Student: The target is a DUF3060 domain-containing protein from Mycobacteriaceae: MKWSALAGVLLGLGAGSLGAAASVHAVPGDIHIYGVHETHVLDCNGGTLFINGVNLTIHAMGTCYAVTTQGSQNTVIADTILNDVTVYGYDTTVYYHNGDPLLFDRGRELGMTNRLQRVPA

The starting nanobody is: QVQLVESGGGLVQAGGSLRLSCGASGTTFPLFFMGWYRQASGKQRELVASIIDNGITKYADSVKGRFTISRDNAKNTVYLQMNSLKPEDTAVYYCKAVELRDYRLDDYWGQGTQVTVSS

Predicted structure:
Amino acid sequence: MKWSALAGVLLGLGAGSLGAAASVHAVPGDIHIYGVHETHVLDCNGGTLFINGVNLTIHAMGTCYAVTTQGSQNTVIADTILNDVTVYGYDTTVYYHNGDPLLFDRGRELGMTNRLQRVPA
Amino acid sequence: QVQLVESGGGLVQAGGSLRLSCGASGTTFPLFFMGWYRQASGKQRELVASIIDNGITKYADSVKGRFTISRDNAKNTVYLQMNSLKPEDTAVYYCKAVELRDYRLDDYWGQGTQVTVSS
Repeated sequence: MKWSALAGVLLGLGAGSLGAAASVHAVPGDIHIYGVHETHVLDCNGGTLFINGVNLTIHAMGTCYAVTTQGSQNTVIADTILNDVTVYGYDTTVYYHNGDPLLFDRGRELGMTNRLQRVPA
Repeated sequence: QVQLVESGGGLVQAGGSLRLSCGASGTTFPLFFMGWYRQASGKQRELVASIIDNGITKYADSVKGRFTISRDNAKNTVYLQMNSLKPEDTAVYYCKAVELRDYRLDDYWGQGTQVTVSS
């Protein structure tokens, strides 16, 4: 049986069956967020968070193994990051409250500015 | 594979102008970073000007107000307009591009074009 989350209650026209209920499953592996001008709140649940976009704001609850971003003008505010933070791009901020990850700013060598730092909770 | 071809170098008198061009092939998207670097004899290669995929530019302090970088996405080409040239601008000028795809940076360099500014 695959793990899956069943979300919500199906609301159909004519009051058919309400939406599929959320199924509570462990979500192993990585989380990928793609978008432009979006805000997301999520739980890393021990996985790696991949962000690819422009002007994304991500509130990452729980424990992330790693955070990797691509694009520009993105902001990640994480609770805990264990292994590493890697930023490809520019004008991107990764704040985290806990952990001692390795920090890799791949934009810095191209003269770009990013901010990767631990901040008080 | 991205390939870069520079042109527009040459000999010019101080106070003159040159326009360098760098055409990129092997990609259908605007490159993440394009820039011009220069290397004078016996010196380290230095950034002269760069432009990123959203159009933001950067310049070395020594060229601000005299040089302008621009790009034409339809031609996949970056330009360096060099005005008010000085003998200290004499160098081999290199085009650089960086492709960012799937969380990977790949660097590409042109062969270089000589710019010589005589006094």

Numbering each chain sequentially, how does the binder sit?

Tutor: Its CDR1 and CDR2 cover target loops around Y90, L110 and M112, while CDR3 lies against strands bearing target F50, Q70 and Y88. All structures and outcomes here are model predictions, untested by experiment.

Student: The first round changes the binder with F32W and D53N. F32 rests against target G89, Y90, L110 and M112; D53 hydrogen-bonds to Y90.

Tutor: Predicted affinity decreases sharply, and no reliable pose emerges. Tryptophan may crowd the loops, or the lost charge may matter.

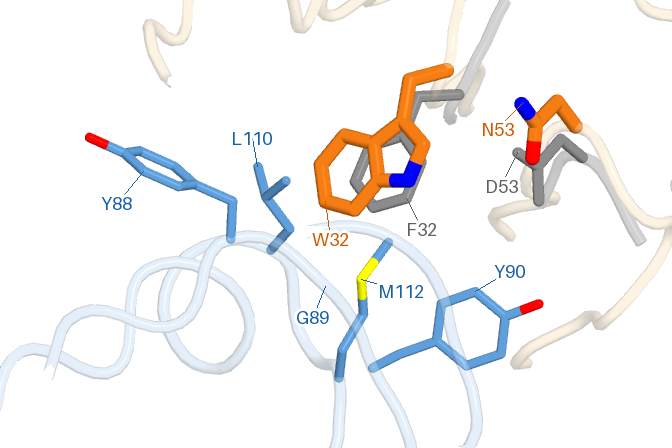
F32W and D53N near target Y90, L110 and M112, with old side chains gray, new ones orange and target residues blue. Each close-up shows one of several predicted models, with close polar atoms joined by dashes; the text follows the consensus of the predictions, so the two can differ.

Student: And I52V with Y103N? I52 touches target Y90 and M112; Y103, in CDR3, covers F50, T68, T69, Q70 and Y88.

Tutor: The pair comes out far behind in the prediction, with its placement uncertain. Asparagine probably cannot replace such a broad aromatic surface.

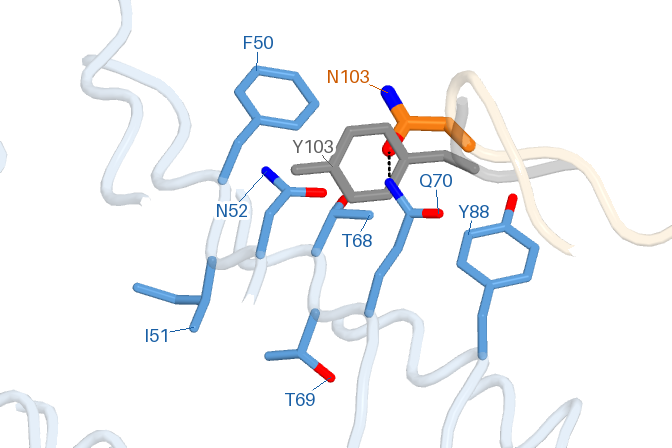
Y103N near target F50, Q70 and Y88.

Student: What about Y103F with L105Y? L105 meets target Y88 and R106.

Tutor: The calculation strongly favors this, making it the incumbent, our best design so far. F103 keeps a ring against the strands, adding target I51 and N52, while Y105 also reaches L110. Both plausibly extend the packing, though their contributions cannot be separated.

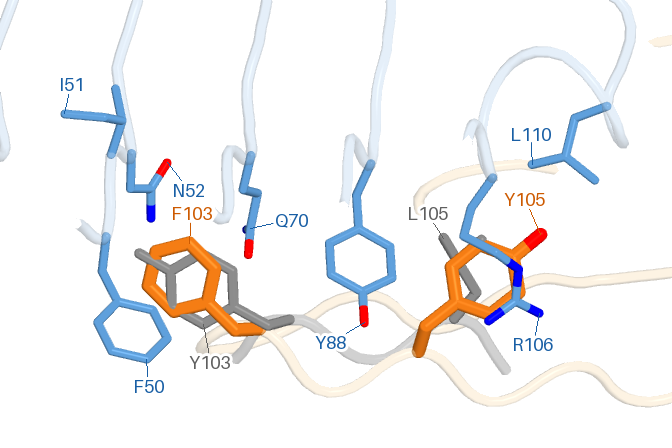
Y103F and L105Y near target F50, Y88, R106 and L110.

Student: Next come I52V, N54S and K58N in CDR2. I52 contacts target Y90 and M112, N54 hydrogen-bonds to Y90, and K58 to G111's backbone.

Tutor: Predicted affinity increases, and all three are kept. V52 retains both partners and S54 the hydrogen bond, but N58 only grazes target G111. These contacts don't explain the gain. Valine's tolerance here does point to Y103N as the earlier problem.

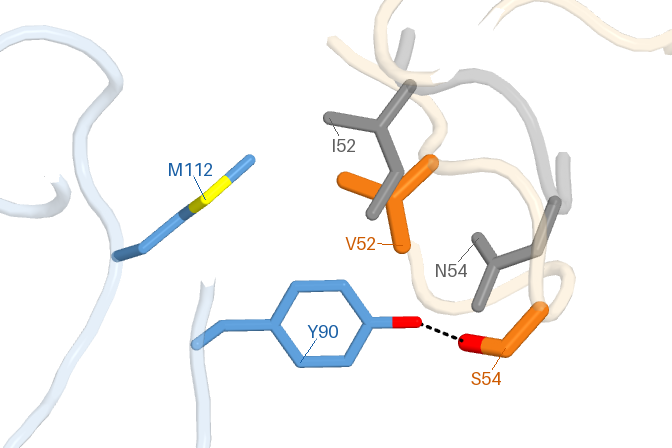
I52V and N54S beside target Y90 and M112.

Student: D53Y with K96F? D53 bonds to target Y90, and K96, in CDR3, brushes L110.

Tutor: This is heavily disfavored by the calculation, which finds no dependable pose. A lost hydrogen bond or poorly accommodated rings could be responsible.

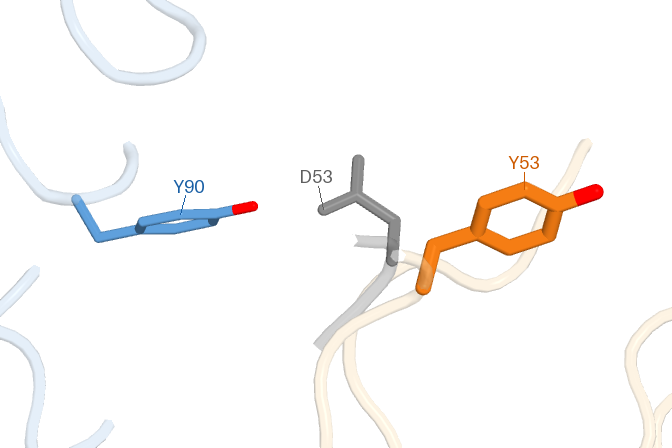
D53Y overlaid on the earlier pose, beside target Y90.

Student: Now F32V, K96D and F103L. F32 lies on the target's Y90 and L110 loops, K96 skims L110, and F103 spans the strands from F50 to Y88.

Tutor: The variant is predicted to bind much more weakly, without a clear pose. Two rings disappear and a charge reverses, so the cause is ambiguous.

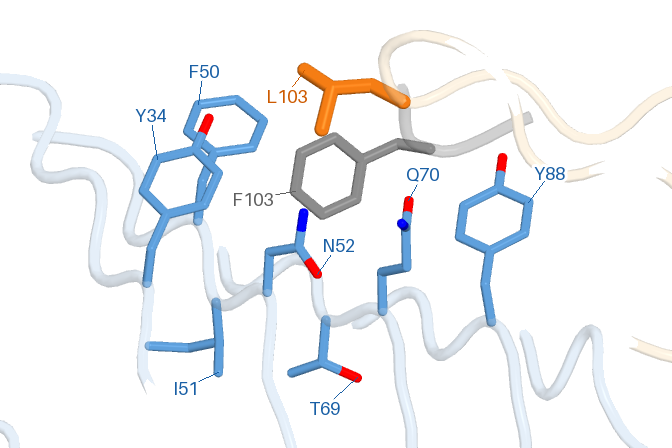
F103L overlaid on the earlier pose, near target F50, Q70 and Y88.

Student: V52P and Y105S? V52 touches target Y90 and M112. Y105 contacts Y88, R106 and L110, and hydrogen-bonds to the G89 and R106 backbones.

Tutor: Predicted affinity decreases steeply, leaving the pose unresolved. Serine is probably too short to bridge those residues, and proline may distort CDR2.

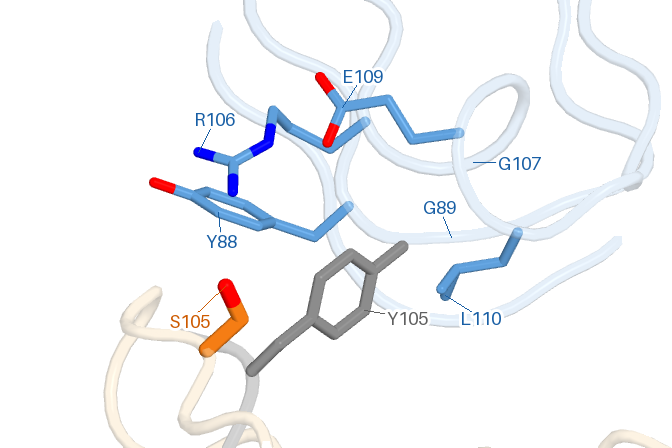
Y105S near target Y88, G89, R106 and L110.

Student: Take F33Y, S54G and F103Q. F33 leans on target L110 and M112, S54 bonds to Y90, and F103 covers the strands.

Tutor: They come out far behind in the prediction. Y33 keeps its partners, and G54 bonds to target Y90 through its backbone. Q103 preserves the backbone hydrogen bonds but loses packing with target I51, T69 and Q70, suggesting that the ring itself matters.

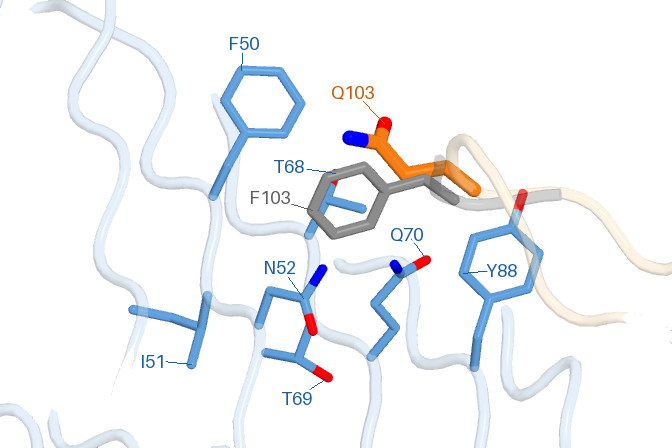
F103Q near target F50, I51, T69 and Q70.

Student: K96I, F103H and Y105Q? K96 borders target L110, while F103 and Y105 both contact Y88.

Tutor: The calculation strongly disfavors them and cannot settle on a pose. Smaller, more polar residues at 103 and 105 likely sacrifice hydrophobic packing.

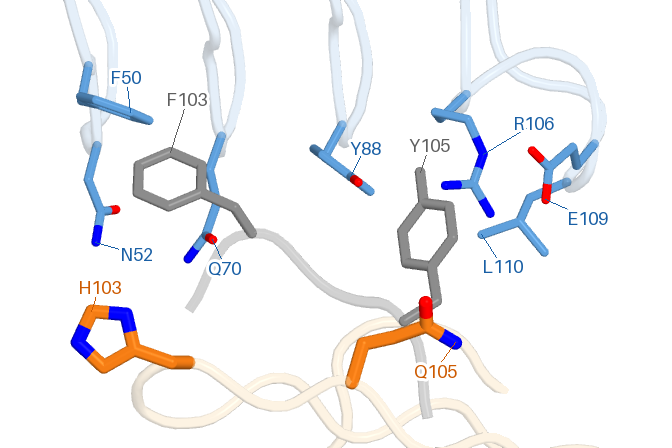
F103H and Y105Q overlaid on the earlier pose, near target F50, Y88 and R106.

Student: In CDR1, F32G and F33L? Both phenylalanines touch target L110 and M112, and F32 also G89 and Y90.

Tutor: Much weaker binding is predicted, with no trustworthy placement. Removing both rings presumably leaves that greasy patch poorly covered.

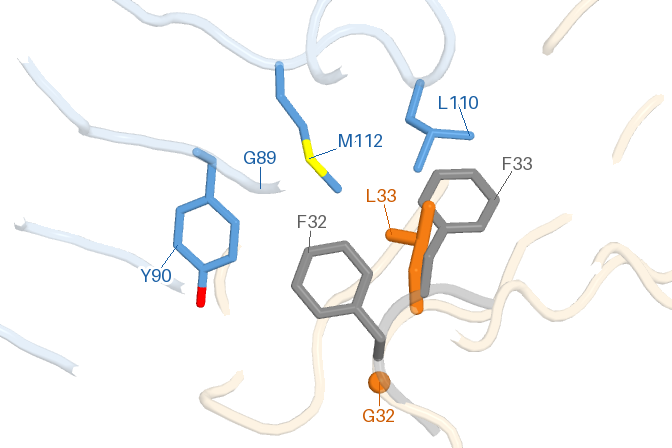
F32G and F33L overlaid on the earlier pose, near target Y90, L110 and M112.

Student: F32M, S54F and D102Q? F32 covers those same loops, S54 bonds to target Y90, and D102, in CDR3, grazes Q70.

Tutor: Predicted affinity is essentially unchanged, so the incumbent stays. M32 keeps only target Y90 and M112. F54 packs against target V54 and Y90, and backbone hydrogen bonds link F54 to Y90 and Q102 to Q70. Gains may offset losses, and a ring at 32 seems not to be indispensable.

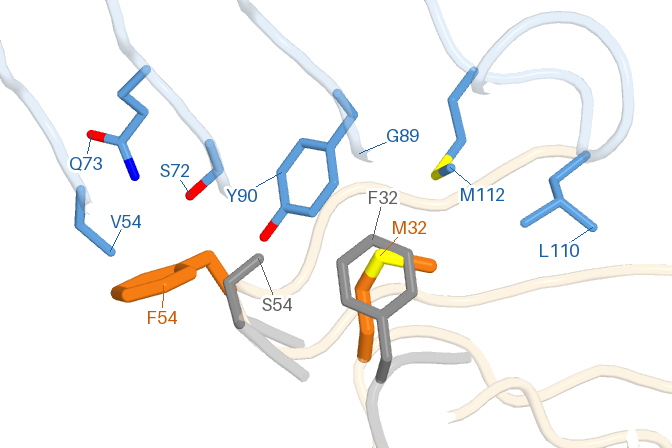
F32M and S54F near target V54, Y90 and M112.

Student: How about F32L, F103L and R104G? The phenylalanines cover the target's loops and strands respectively; R104 just reaches Y88.

Tutor: This set falls far behind in the prediction, its pose undetermined. Leucine may underfill the site at 103, and glycine could loosen CDR3.

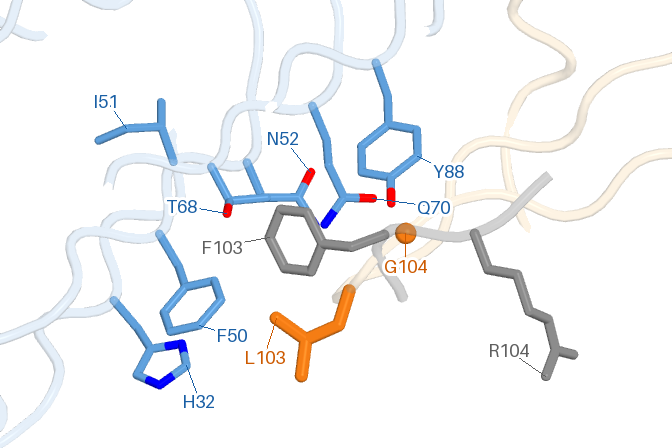
F103L and R104G near target F50, Q70 and Y88.

Student: F33W and I56K? F33 contacts target L110 and M112; I56, in CDR2, touches Y90.

Tutor: The pair is predicted to bind more tightly and becomes the incumbent. W33 keeps both partners and hydrogen-bonds to target L110's backbone, as an indole NH can. K56 forms a salt bridge with target D91. Either could account for the gain, despite F32 losing L110.

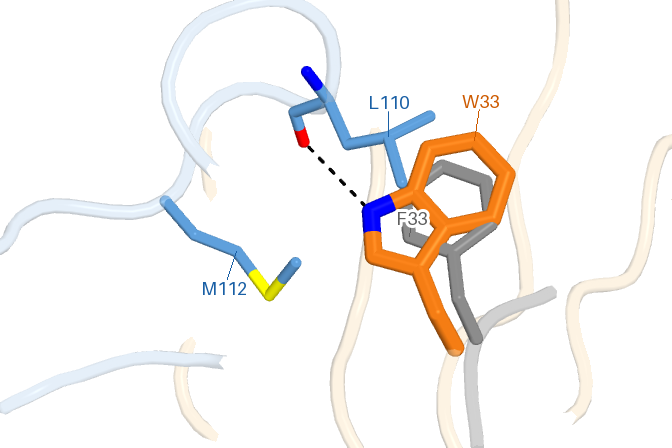
F33W beside target L110 and M112.

Student: In CDR3, L100F and D102F? L100 sits against target Q70 and Y88, and D102's backbone now bonds to Q70.

Tutor: Predicted affinity decreases greatly. F100 adds target G71 and G89, but F102 loses the hydrogen bond and F103 stops packing against Y88. The extra bulk may displace the loop.

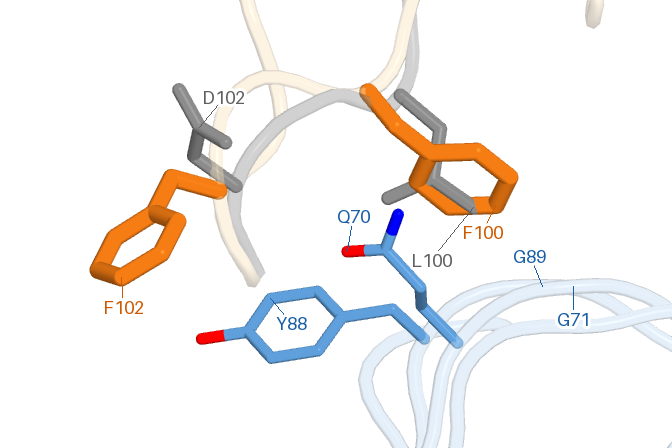
L100F and D102F near target Q70, G71, Y88 and G89.

Student: V52M with L100W? V52 meets target Y90 and M112, and L100 meets Q70 and Y88.

Tutor: The calculation disfavors this by a wide margin. M52 keeps its partners, while W100 trades target Q70 for G89. Binder D53, D102 and F103 each lose a hydrogen bond, which suggests the larger residues push the binder out of position.

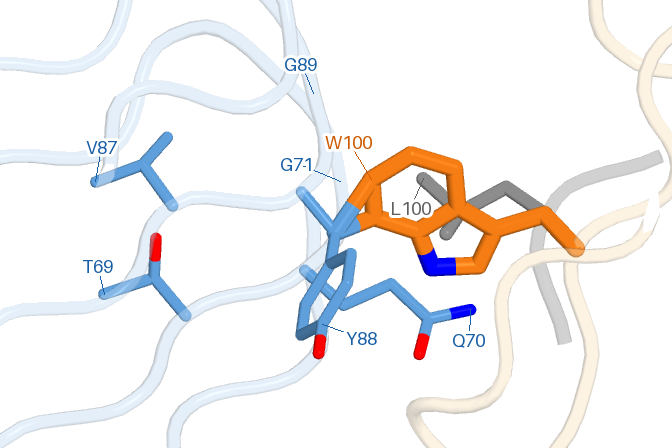
L100W near target Q70, Y88 and G89.

Student: V52A and R101K? V52 has those same partners, and R101, in CDR3, skims target Q70.

Tutor: Weaker binding is predicted. K101 still only skims target Q70, while A52 loses M112 and D102 its hydrogen bond. Alanine may be too small to span both partners.

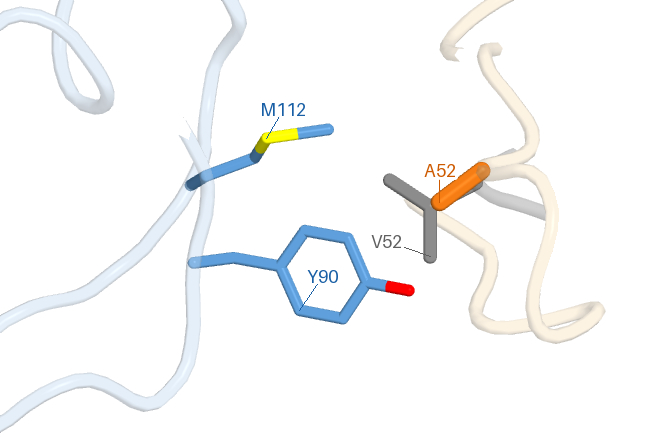
V52A beside target Y90 and M112.

Student: L100Y and D102Y, replacing L100's packing against target Q70 and Y88 and D102's bond to Q70?

Tutor: They come out far behind in the prediction. Y100 adds target G71 and G89 and bonds to G71's backbone, but Y102 only brushes target H32, Y34 and Q70. Again the bond to Q70 vanishes, perhaps because bulky rings shift CDR3.

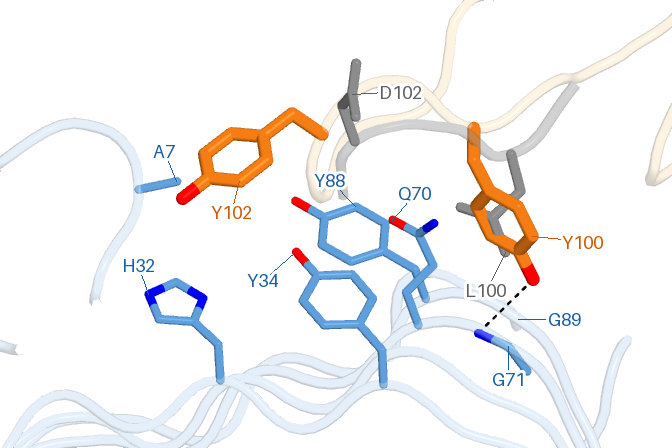
L100Y and D102Y near target Y34, Q70, G71 and Y88.

Student: D53A, R101T and Y105F? D53 bonds to target Y90, R101 grazes Q70, and Y105 bonds to the G89 and R106 backbones.

Tutor: Predicted affinity decreases sharply. A53 and T101 make no lasting contact, and D102 loses its bond. F105 packs as before but lacks the hydrogen-bonding hydroxyl. The missing polar links probably explain the drop.

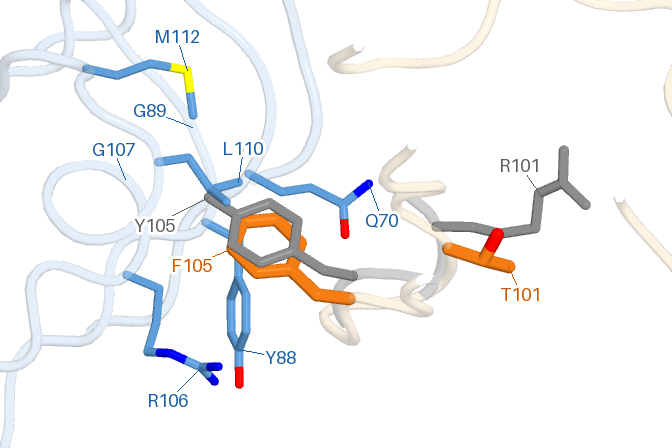
Y105F and R101T near target Q70, G89 and R106.

Student: Which design is best overall?

Tutor: The one carrying F33W, I52V, N54S, I56K, K58N, Y103F and L105Y, predicted to bind far more tightly than the start: QVQLVESGGGLVQAGGSLRLSCGASGTTFPLFWMGWYRQASGKQRELVASIVDSGKTNYADSVKGRFTISRDNAKNTVYLQMNSLKPEDTAVYYCKAVELRDFRYDDYWGQGTQVTVSS

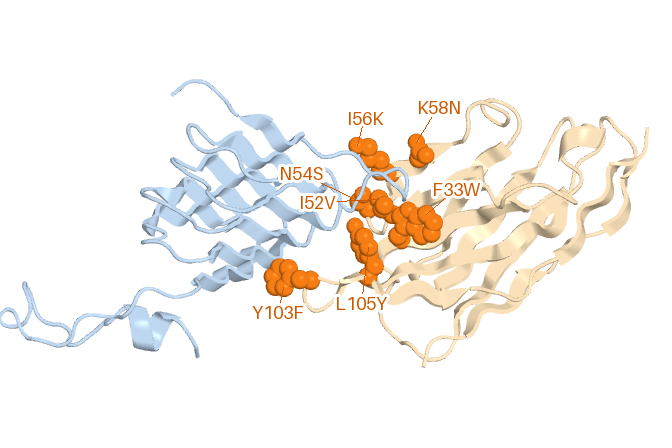
The final complex, with the target pale blue, the binder pale orange and changed side chains as orange spheres.

Student: So what does this target want?

Tutor: The predictions favor aromatic packing secured by hydrogen bonds. In CDR3, that means phenylalanine at 103 over the target's strands, tyrosine at 105 bonding to its backbone, and leucine at 100. Against the target's loops, they favor a sizeable hydrophobic residue such as phenylalanine at 32, tryptophan at 33, valine at 52, aspartate at 53 and serine at 54 bonding to Y90, and lysine at 56 facing D91.

They disfavor designs with smaller or more polar residues at 103, no hydroxyl-bearing ring at 105, replacements for D53, or rings at 100 and 102. Since the substitutions come in groups, each single-position preference remains an inference.